Biochemist: The target is the heavy-metal-associated domain-containing protein from Thiospirillum jenense.

Target sequence: MIHWQIDNVKCDGCANRIRHALSALPGVNDVTVNVAQHEVCFAANENQLAQIEAELLRLGYPRSGQVNGFAAIKADVVSVVSCAIGRMQS

Starting minibinder: SVEDDVRDFRDFVEDLPDNPSDEDIDRAVRRWAAGGGAARAAAPSSKASPRARLKHMILAAARAILVRAMEETGEGTPEDVEDLMELIRELLRQ

Computed backbone of the complex, before any changes:
């Protein structure tokens, strides 16, 4: 079970988006997101970790410390969009 | 500041209920347009559906924040902004 600290997870919409995106990846199972602890947890093969990390970054949820400066602002903005999408998915 | 702009944008999104109805979206879009945040970037068109107007406001707000962030940090280029805008459009297309 992999446990990663991630940035920009502020609300349930964020959690919904992350769960949906990671669960769609073949071989990634048992995805949970803890908003209060800023943590994503999942079961996956070690050879998928780079793909999962890239997907989280693409959605605006980089691993803690992965980005700073302008890149961090970009991720923050994308995370708000991702959160909105997560709320709209029914 | 950029930080304030991001906070306002996030607050707007967080006010949306899960699985919002068209009425919920229309109310949120109207509140955003009346507020002082990134609302000035929103187009004054009311012809589009509530969901289309929400998408346009999200894109406008995101662009405004990114442009300001580039100005305040001295980092990034207009190409960086346009690349991110294309990503955002792709995310919203789903």
């Amino acid at each position: 079970m992999i446990h990663w600290q991630i940035d920009n997870v502020k609300c349930d919409g964020c959690a919904n988006r992350i769960r949906h995106a990671l669960s769609a990846l073949p071989g990634v199972n048992d995805v949970t997101v803890n908003v209060a602890q800023h943590e994503v947890c999942f079961a996956a093969n070690e050879n998928q970790l780079a793909q999962i990390e890239a997907e989280l970054l693409r959605l605006g949820y980089p691993r803690s410390g992965q980005v700073n400066g302008f890149a961090a602002i970009k991720a923050d903005v994308v995370s708000v969009v991702s959160c909105a999408i997560g709320r709209m998915q029914s | 500041s950029v930080e304030d702009d991001v906070r306002d944008f996030r607050d707007f999104v967080e006010d949306l209920p899960d699985n919002p109805s068209d009425e919920d979206i229309d109310r949120a879009v109207r509140r955003w347009a009346a507020g002082g945040g990134a609302a000035r970037a929103a187009a004054p068109s009311s012809k589009a559906s509530p969901r289309a107007r929400l998408k346009h406001m999200i894109l406008a707000a995101a662009r405004a924040i990114l442009v300001r962030a580039m100005e305040e940090t001295g980092e990034g280029t207009p190409e960086d902004v346009e690349d991110l805008m294309e990503l955002i459009r792709e995310l919203l297309r789903q």

Structural biologist: Every structure and outcome discussed here is computed rather than measured.

Biochemist: The first trial is N19Q, in a binder loop. What happens?

Structural biologist: It is predicted to be tolerated. Like Asn19, glutamine makes a backbone-to-backbone hydrogen bond with target Arg87 and touches Ser90. An added bond to the Ser90 backbone brings no clear benefit, so the starting sequence remains the working design.

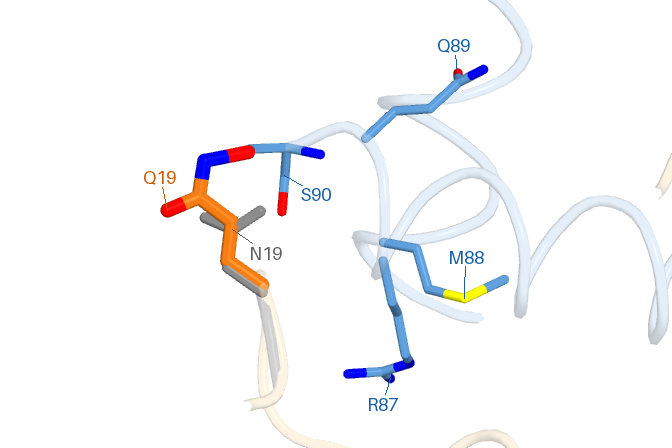
N19Q near target Arg87 and Ser90, with the old side chain gray, the new one orange and target residues blue. Only one of the repeated predictions is pictured each time, with dashes for its possible hydrogen bonds; the text counts only contacts that most of the models share.

Biochemist: What about E14K in helix 1 with L84M in helix 4?

Structural biologist: The pair scores level with the working design and is left out. Position 14 trades contact with target Cys11 for a backbone hydrogen bond to Arg87. Methionine, also hydrophobic, takes over leucine's packing against target Lys74 and Val78.

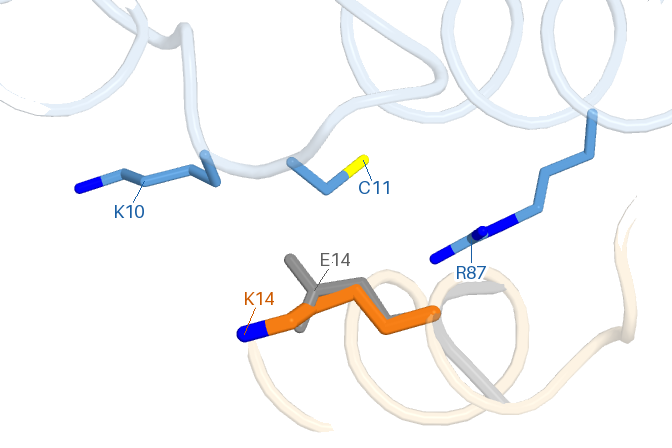
E14K beside target Lys10, Cys11 and Arg87.

Biochemist: And E75D, in the loop before helix 4?

Structural biologist: The prediction hardly moves, so Glu75 stays. The shorter aspartate loses the hydrogen bond to the backbone of target Phe70 but still rests against that residue.

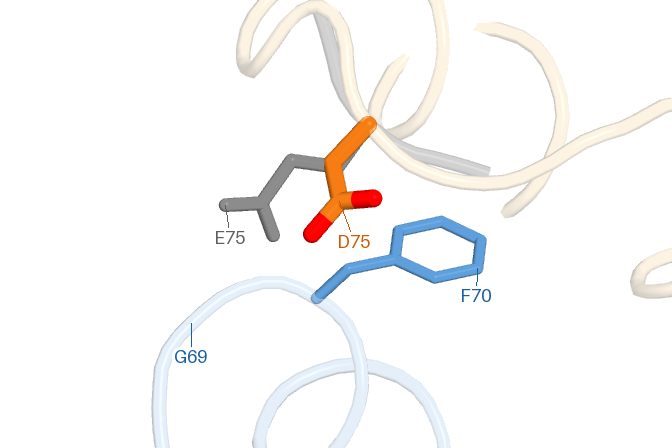
E75D with target Gly69 and Phe70.

Biochemist: How do V13A in helix 1 and L91Q in helix 4 fare?

Structural biologist: They are predicted to be tolerated, and neither is kept. Alanine retains target Cys83 and Ala84 but loses Val80 and a backbone bond to Arg87, while binder Leu16 gains packing on target Ala84 and Arg87. Leu91 only grazed the target, whereas glutamine hydrogen-bonds to its Arg17. Gains and losses may cancel.

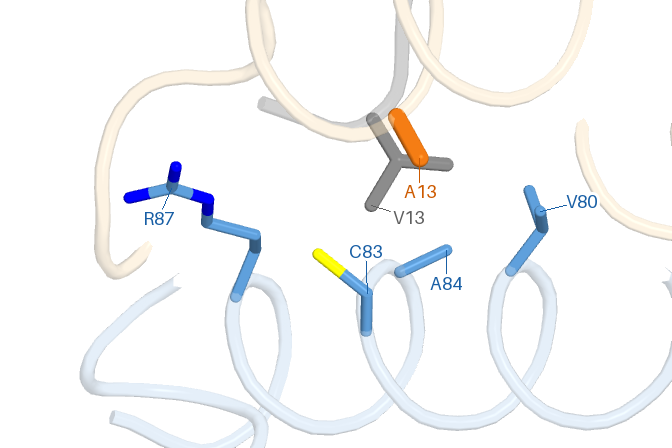
V13A facing target Val80, Cys83, Ala84 and Arg87.

Biochemist: Next is E14I, with D80Y in helix 4.

Structural biologist: That scores below the working design and is dropped. Isoleucine exchanges target Cys11 for a backbone bond to Arg87, and tyrosine packs against target Phe70, which aspartate scarcely reached. Binder Leu84 gains Phe70 but loses Val78, and binder Arg10 loses its hydrogen bond to target Ser79. Those losses may matter, but neither change can be singled out.

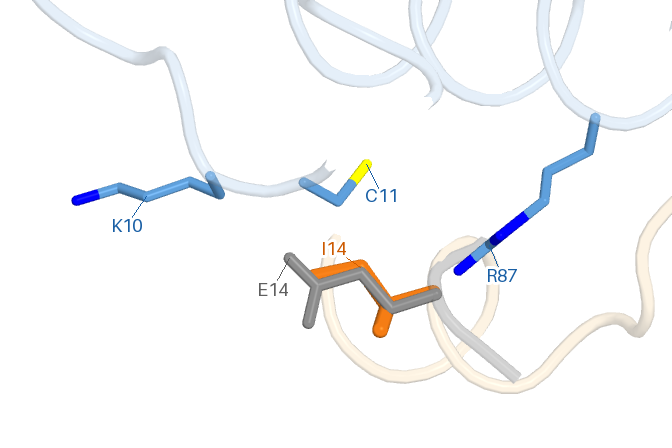
E14I near target Lys10, Cys11 and Arg87.

Biochemist: What does L92E do, near the end of helix 4?

Structural biologist: It is predicted to be tolerated, though not adopted. Leucine lay against target Val81 and Ile85, while glutamate finds no stable partner. Contacts shift elsewhere too: binder Val2 loses target Ile73, but binder Leu66 and Met70 gain Phe70, and binder Arg51 reaches Met88, perhaps compensating.

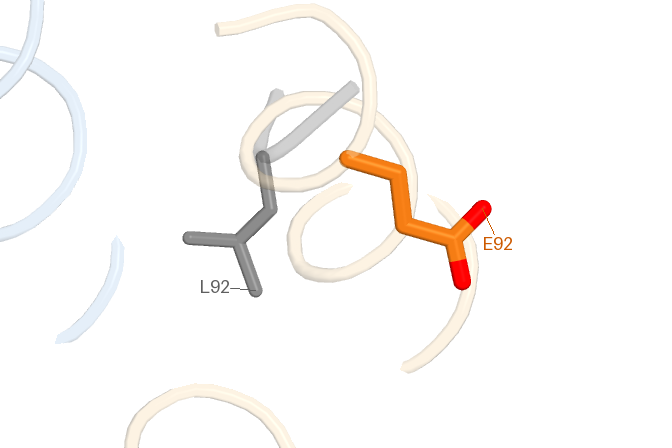
L92E with the old binder laid onto the new pose, and no target residue close enough to draw.

Biochemist: And L84M with I88N, both in helix 4?

Structural biologist: This combination is predicted to be damaging and is discarded. Methionine still meets target Lys74 and Val78, and asparagine still meets Val81, but binder Arg10 now sits near the like-charged target Lys10. Since L84M was tolerated in another pairing, I suspect I88N, which puts a polar amide against a hydrophobic valine.

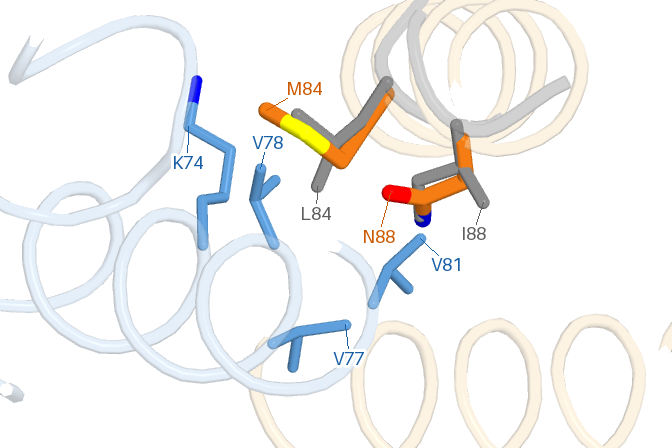
L84M and I88N against target Lys74, Val77, Val78 and Val81.

Biochemist: What about D18E, in the loop after helix 1?

Structural biologist: It scores about the same, so Asp18 stays. The salt bridge with target Arg87 gives way to a hydrogen bond with Ser90, suggesting that this charge pair is replaceable.

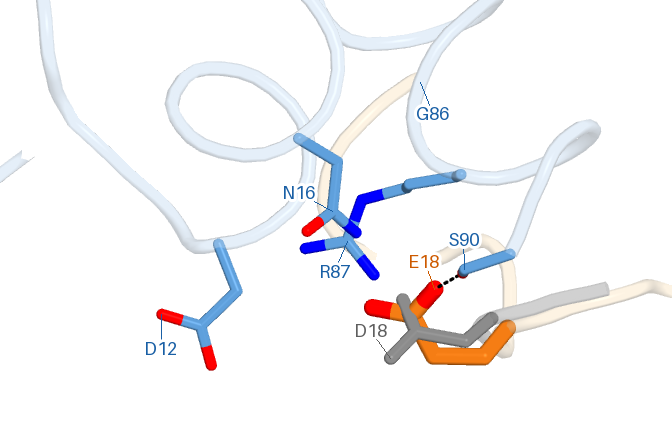
D18E near target Asn16, Arg87 and Ser90.

Biochemist: Then E14W, with L54I in helix 3?

Structural biologist: They score below the working design and are set aside. Tryptophan lies against target Lys10 and Cys83 instead of Cys11, and isoleucine engages target Met88, which leucine only brushed. Binder Leu66 loses target Val77, and binder Arg10 again loses its bond to Ser79. A large hydrophobic residue at 14 may disturb its neighbor on the helix, though both such trials include a second change.

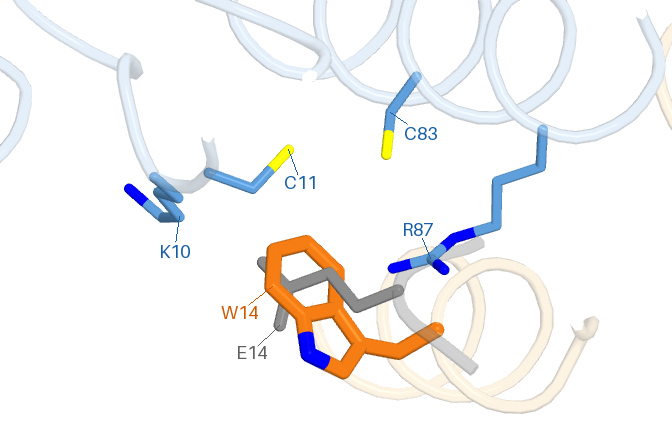
E14W with target Lys10, Cys11, Cys83 and Arg87.

Biochemist: How does E75S compare?

Structural biologist: Serine is predicted to be tolerated, and the working design stands. Like aspartate, it touches target Phe70 without glutamate's hydrogen bond, so that bond looks dispensable.

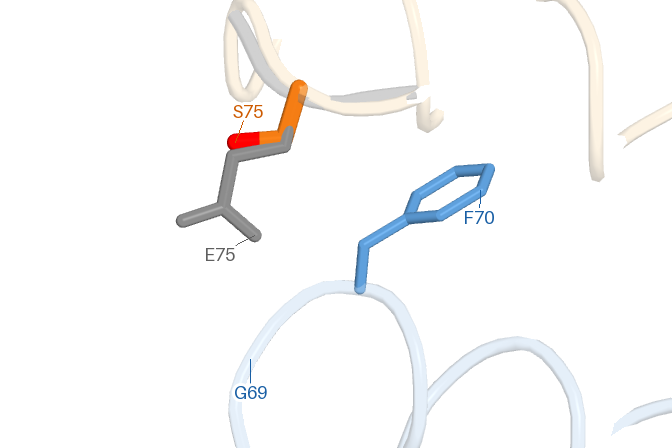
E75S beside target Gly69 and Phe70.

Biochemist: What happens with I58E, in helix 3?

Structural biologist: It is predicted to be advantageous and enters the working design. Isoleucine packed against target Val81, whereas glutamate merely skims Ala84, so the local contacts don't explain the gain. The binder may settle differently: its Leu66, Met70 and Asp80 gain target Phe70, while its Glu14, Leu66 and Leu84 lose target Cys11, Val77 and Lys74, respectively.

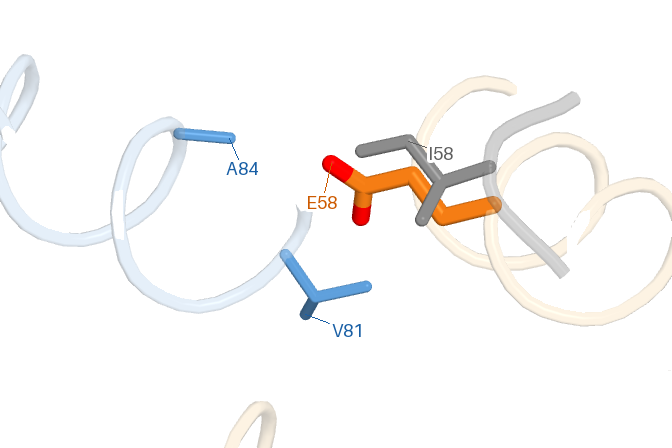
I58E near target Val81 and Ala84.

Biochemist: On that background, what about F9G in helix 1 with E75D?

Structural biologist: The pair scores below the working design and is not kept. Phenylalanine covered target Val80 and Val81; glycine hardly reaches Val80, which binder Arg10 also loses. Asp75 again lacks the bond to target Phe70, but that was tolerated earlier. F9G is the likelier cause, since glycine removes hydrophobic packing and tends to destabilize helices.

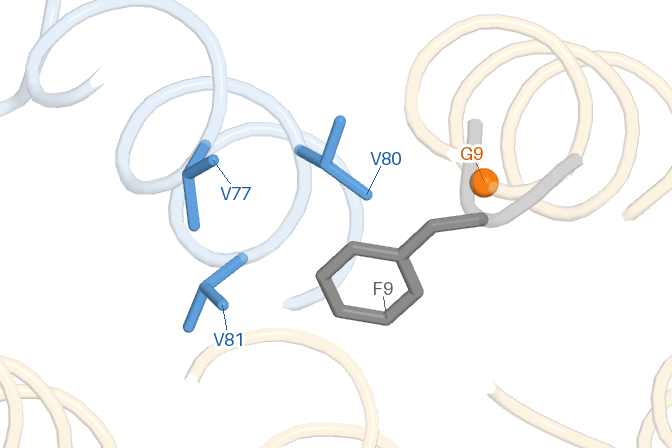
F9G opposite target Val77, Val80 and Val81.

Biochemist: And D18Q with L91F?

Structural biologist: Together they score above the working design, and both are carried forward with I58E. Gln18 replaces the salt bridge with hydrogen bonds to target Asn16 and the backbones of Gly86, Arg87 and Gln89, and it packs against Arg87. Where leucine made only glancing contact, Phe91 nestles against target Arg58, Leu59, Val78 and Ile85. A neutral amide can donate bonds to backbone carbonyls, and a larger ring plausibly fills that mostly hydrophobic site, but the credit cannot be divided.

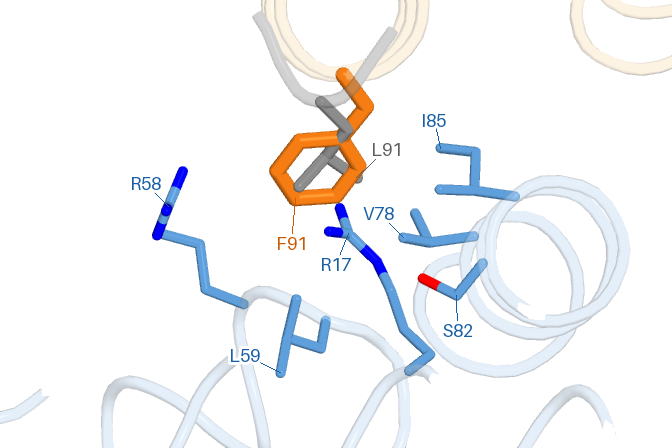
L91F among target Arg17, Arg58, Leu59, Val78, Ser82 and Ile85.

Biochemist: What do N19S and E75Y do?

Structural biologist: They are predicted to be severely damaging and are rejected. Ser19 preserves the backbone bond to target Arg87, while Tyr75 touches Phe70 without glutamate's hydrogen bond. Binder Val2, Leu66 and Ala69 lose target Ile73, Val77 and Phe70, respectively. Smaller residues at 75 lost that bond harmlessly, so tyrosine's bulk may be the problem, although N19S could contribute.

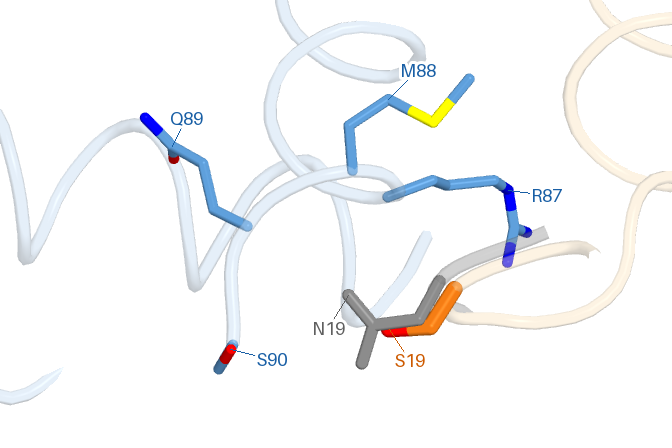
N19S alongside target Arg87, Met88, Gln89 and Ser90.

Biochemist: How about V2L in helix 1 and M70R in helix 3?

Structural biologist: These are predicted to be tolerated and leave the working design as it is. Leucine keeps valine's contact with target Ile73. Arginine leans on target Phe70, which methionine scarcely touched, while binder Leu66 loses target Val77.

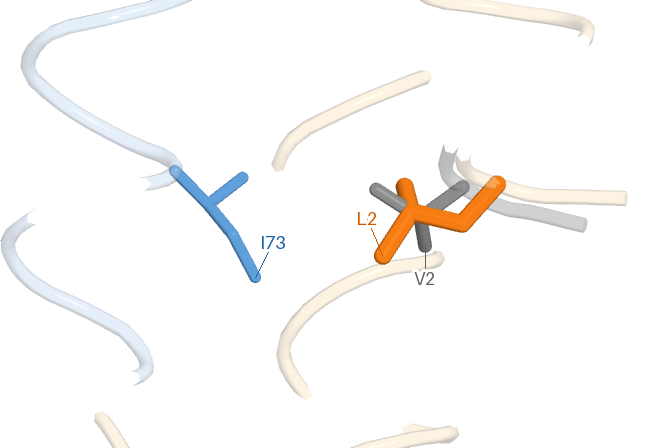
V2L next to target Ile73.

Biochemist: And E75K, with L87A in helix 4?

Structural biologist: That scores far below the working design and is abandoned. Lysine keeps contact with target Phe70 but not the hydrogen bond, and alanine gives up leucine's packing on target Arg58. Binder Leu66 and Leu84 also lose target Val77 and Lys74, respectively. The reversed charge, the lost packing or both could be responsible.

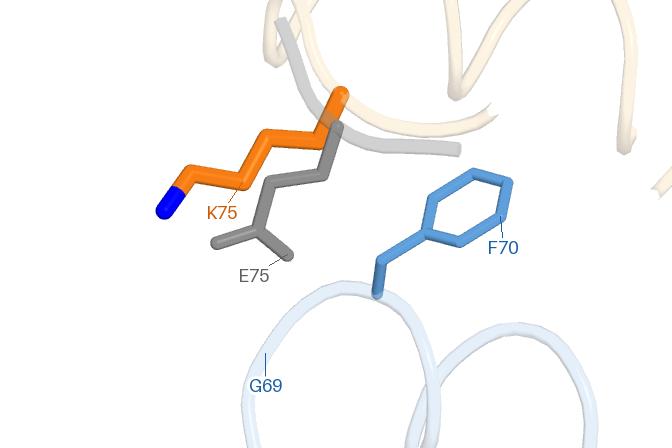
E75K near target Gly69 and Phe70.

Biochemist: What about E75I with F91D?

Structural biologist: The pair is predicted to be very damaging, so neither is adopted. Isoleucine touches target Phe70 without the hydrogen bond. Asp91 forms salt bridges with target Arg17 and Arg58 but surrenders the ring's packing, and binder Leu87 loses Arg58. Charge pairing may be a poor substitute for filling this site, though E75I could share the blame.

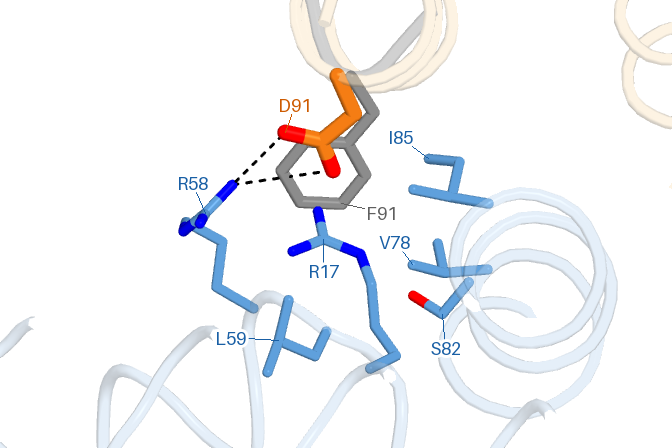
F91D facing target Arg17, Arg58, Leu59, Val78 and Ile85.

Biochemist: Which design is best overall?

Structural biologist: The one carrying D18Q, I58E and L91F. It scores far above the start, with a confidently predicted interface.

Final sequence: SVEDDVRDFRDFVEDLPQNPSDEDIDRAVRRWAAGGGAARAAAPSSKASPRARLKHMELAAARAILVRAMEETGEGTPEDVEDLMELIREFLRQ

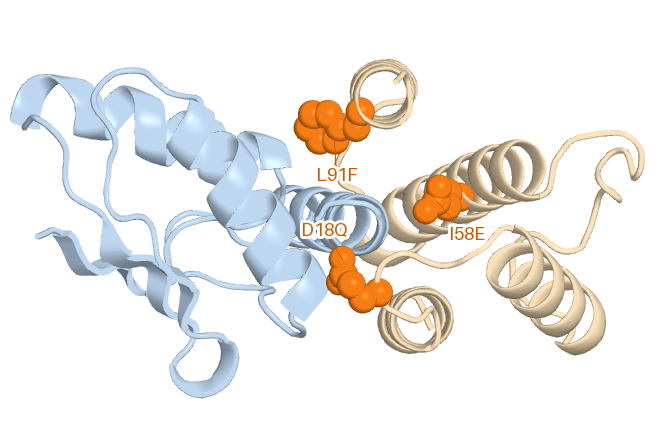
The final complex, with the target pale blue, the binder pale orange and the side chains that differ from the start as orange spheres.

Biochemist: What does this target want from a binder?

Structural biologist: The predictions favor hydrophobic coverage of its helical stretch from Phe70 to Ile85. Binder Phe9 covers target Val80 and Val81, Ile65 and Leu66 meet Val77, Leu84 meets Val78, and Ile88 meets Val81. Polar contacts flank this patch, including a salt bridge from binder Arg10 to target Asp76 and backbone bonds from binder Leu16 and Asn19 to target Arg87.

They also favor glutamate at binder position 58, for unclear reasons, and the pairing of a hydrogen-bonding amide at 18 with an aromatic ring at 91. Position 75 accepts glutamate, aspartate or serine. The changes to avoid, all judged from paired trials, are glycine at 9, large hydrophobic residues at 14, tyrosine, lysine or isoleucine at 75, alanine at 87, asparagine at 88 and aspartate at 91.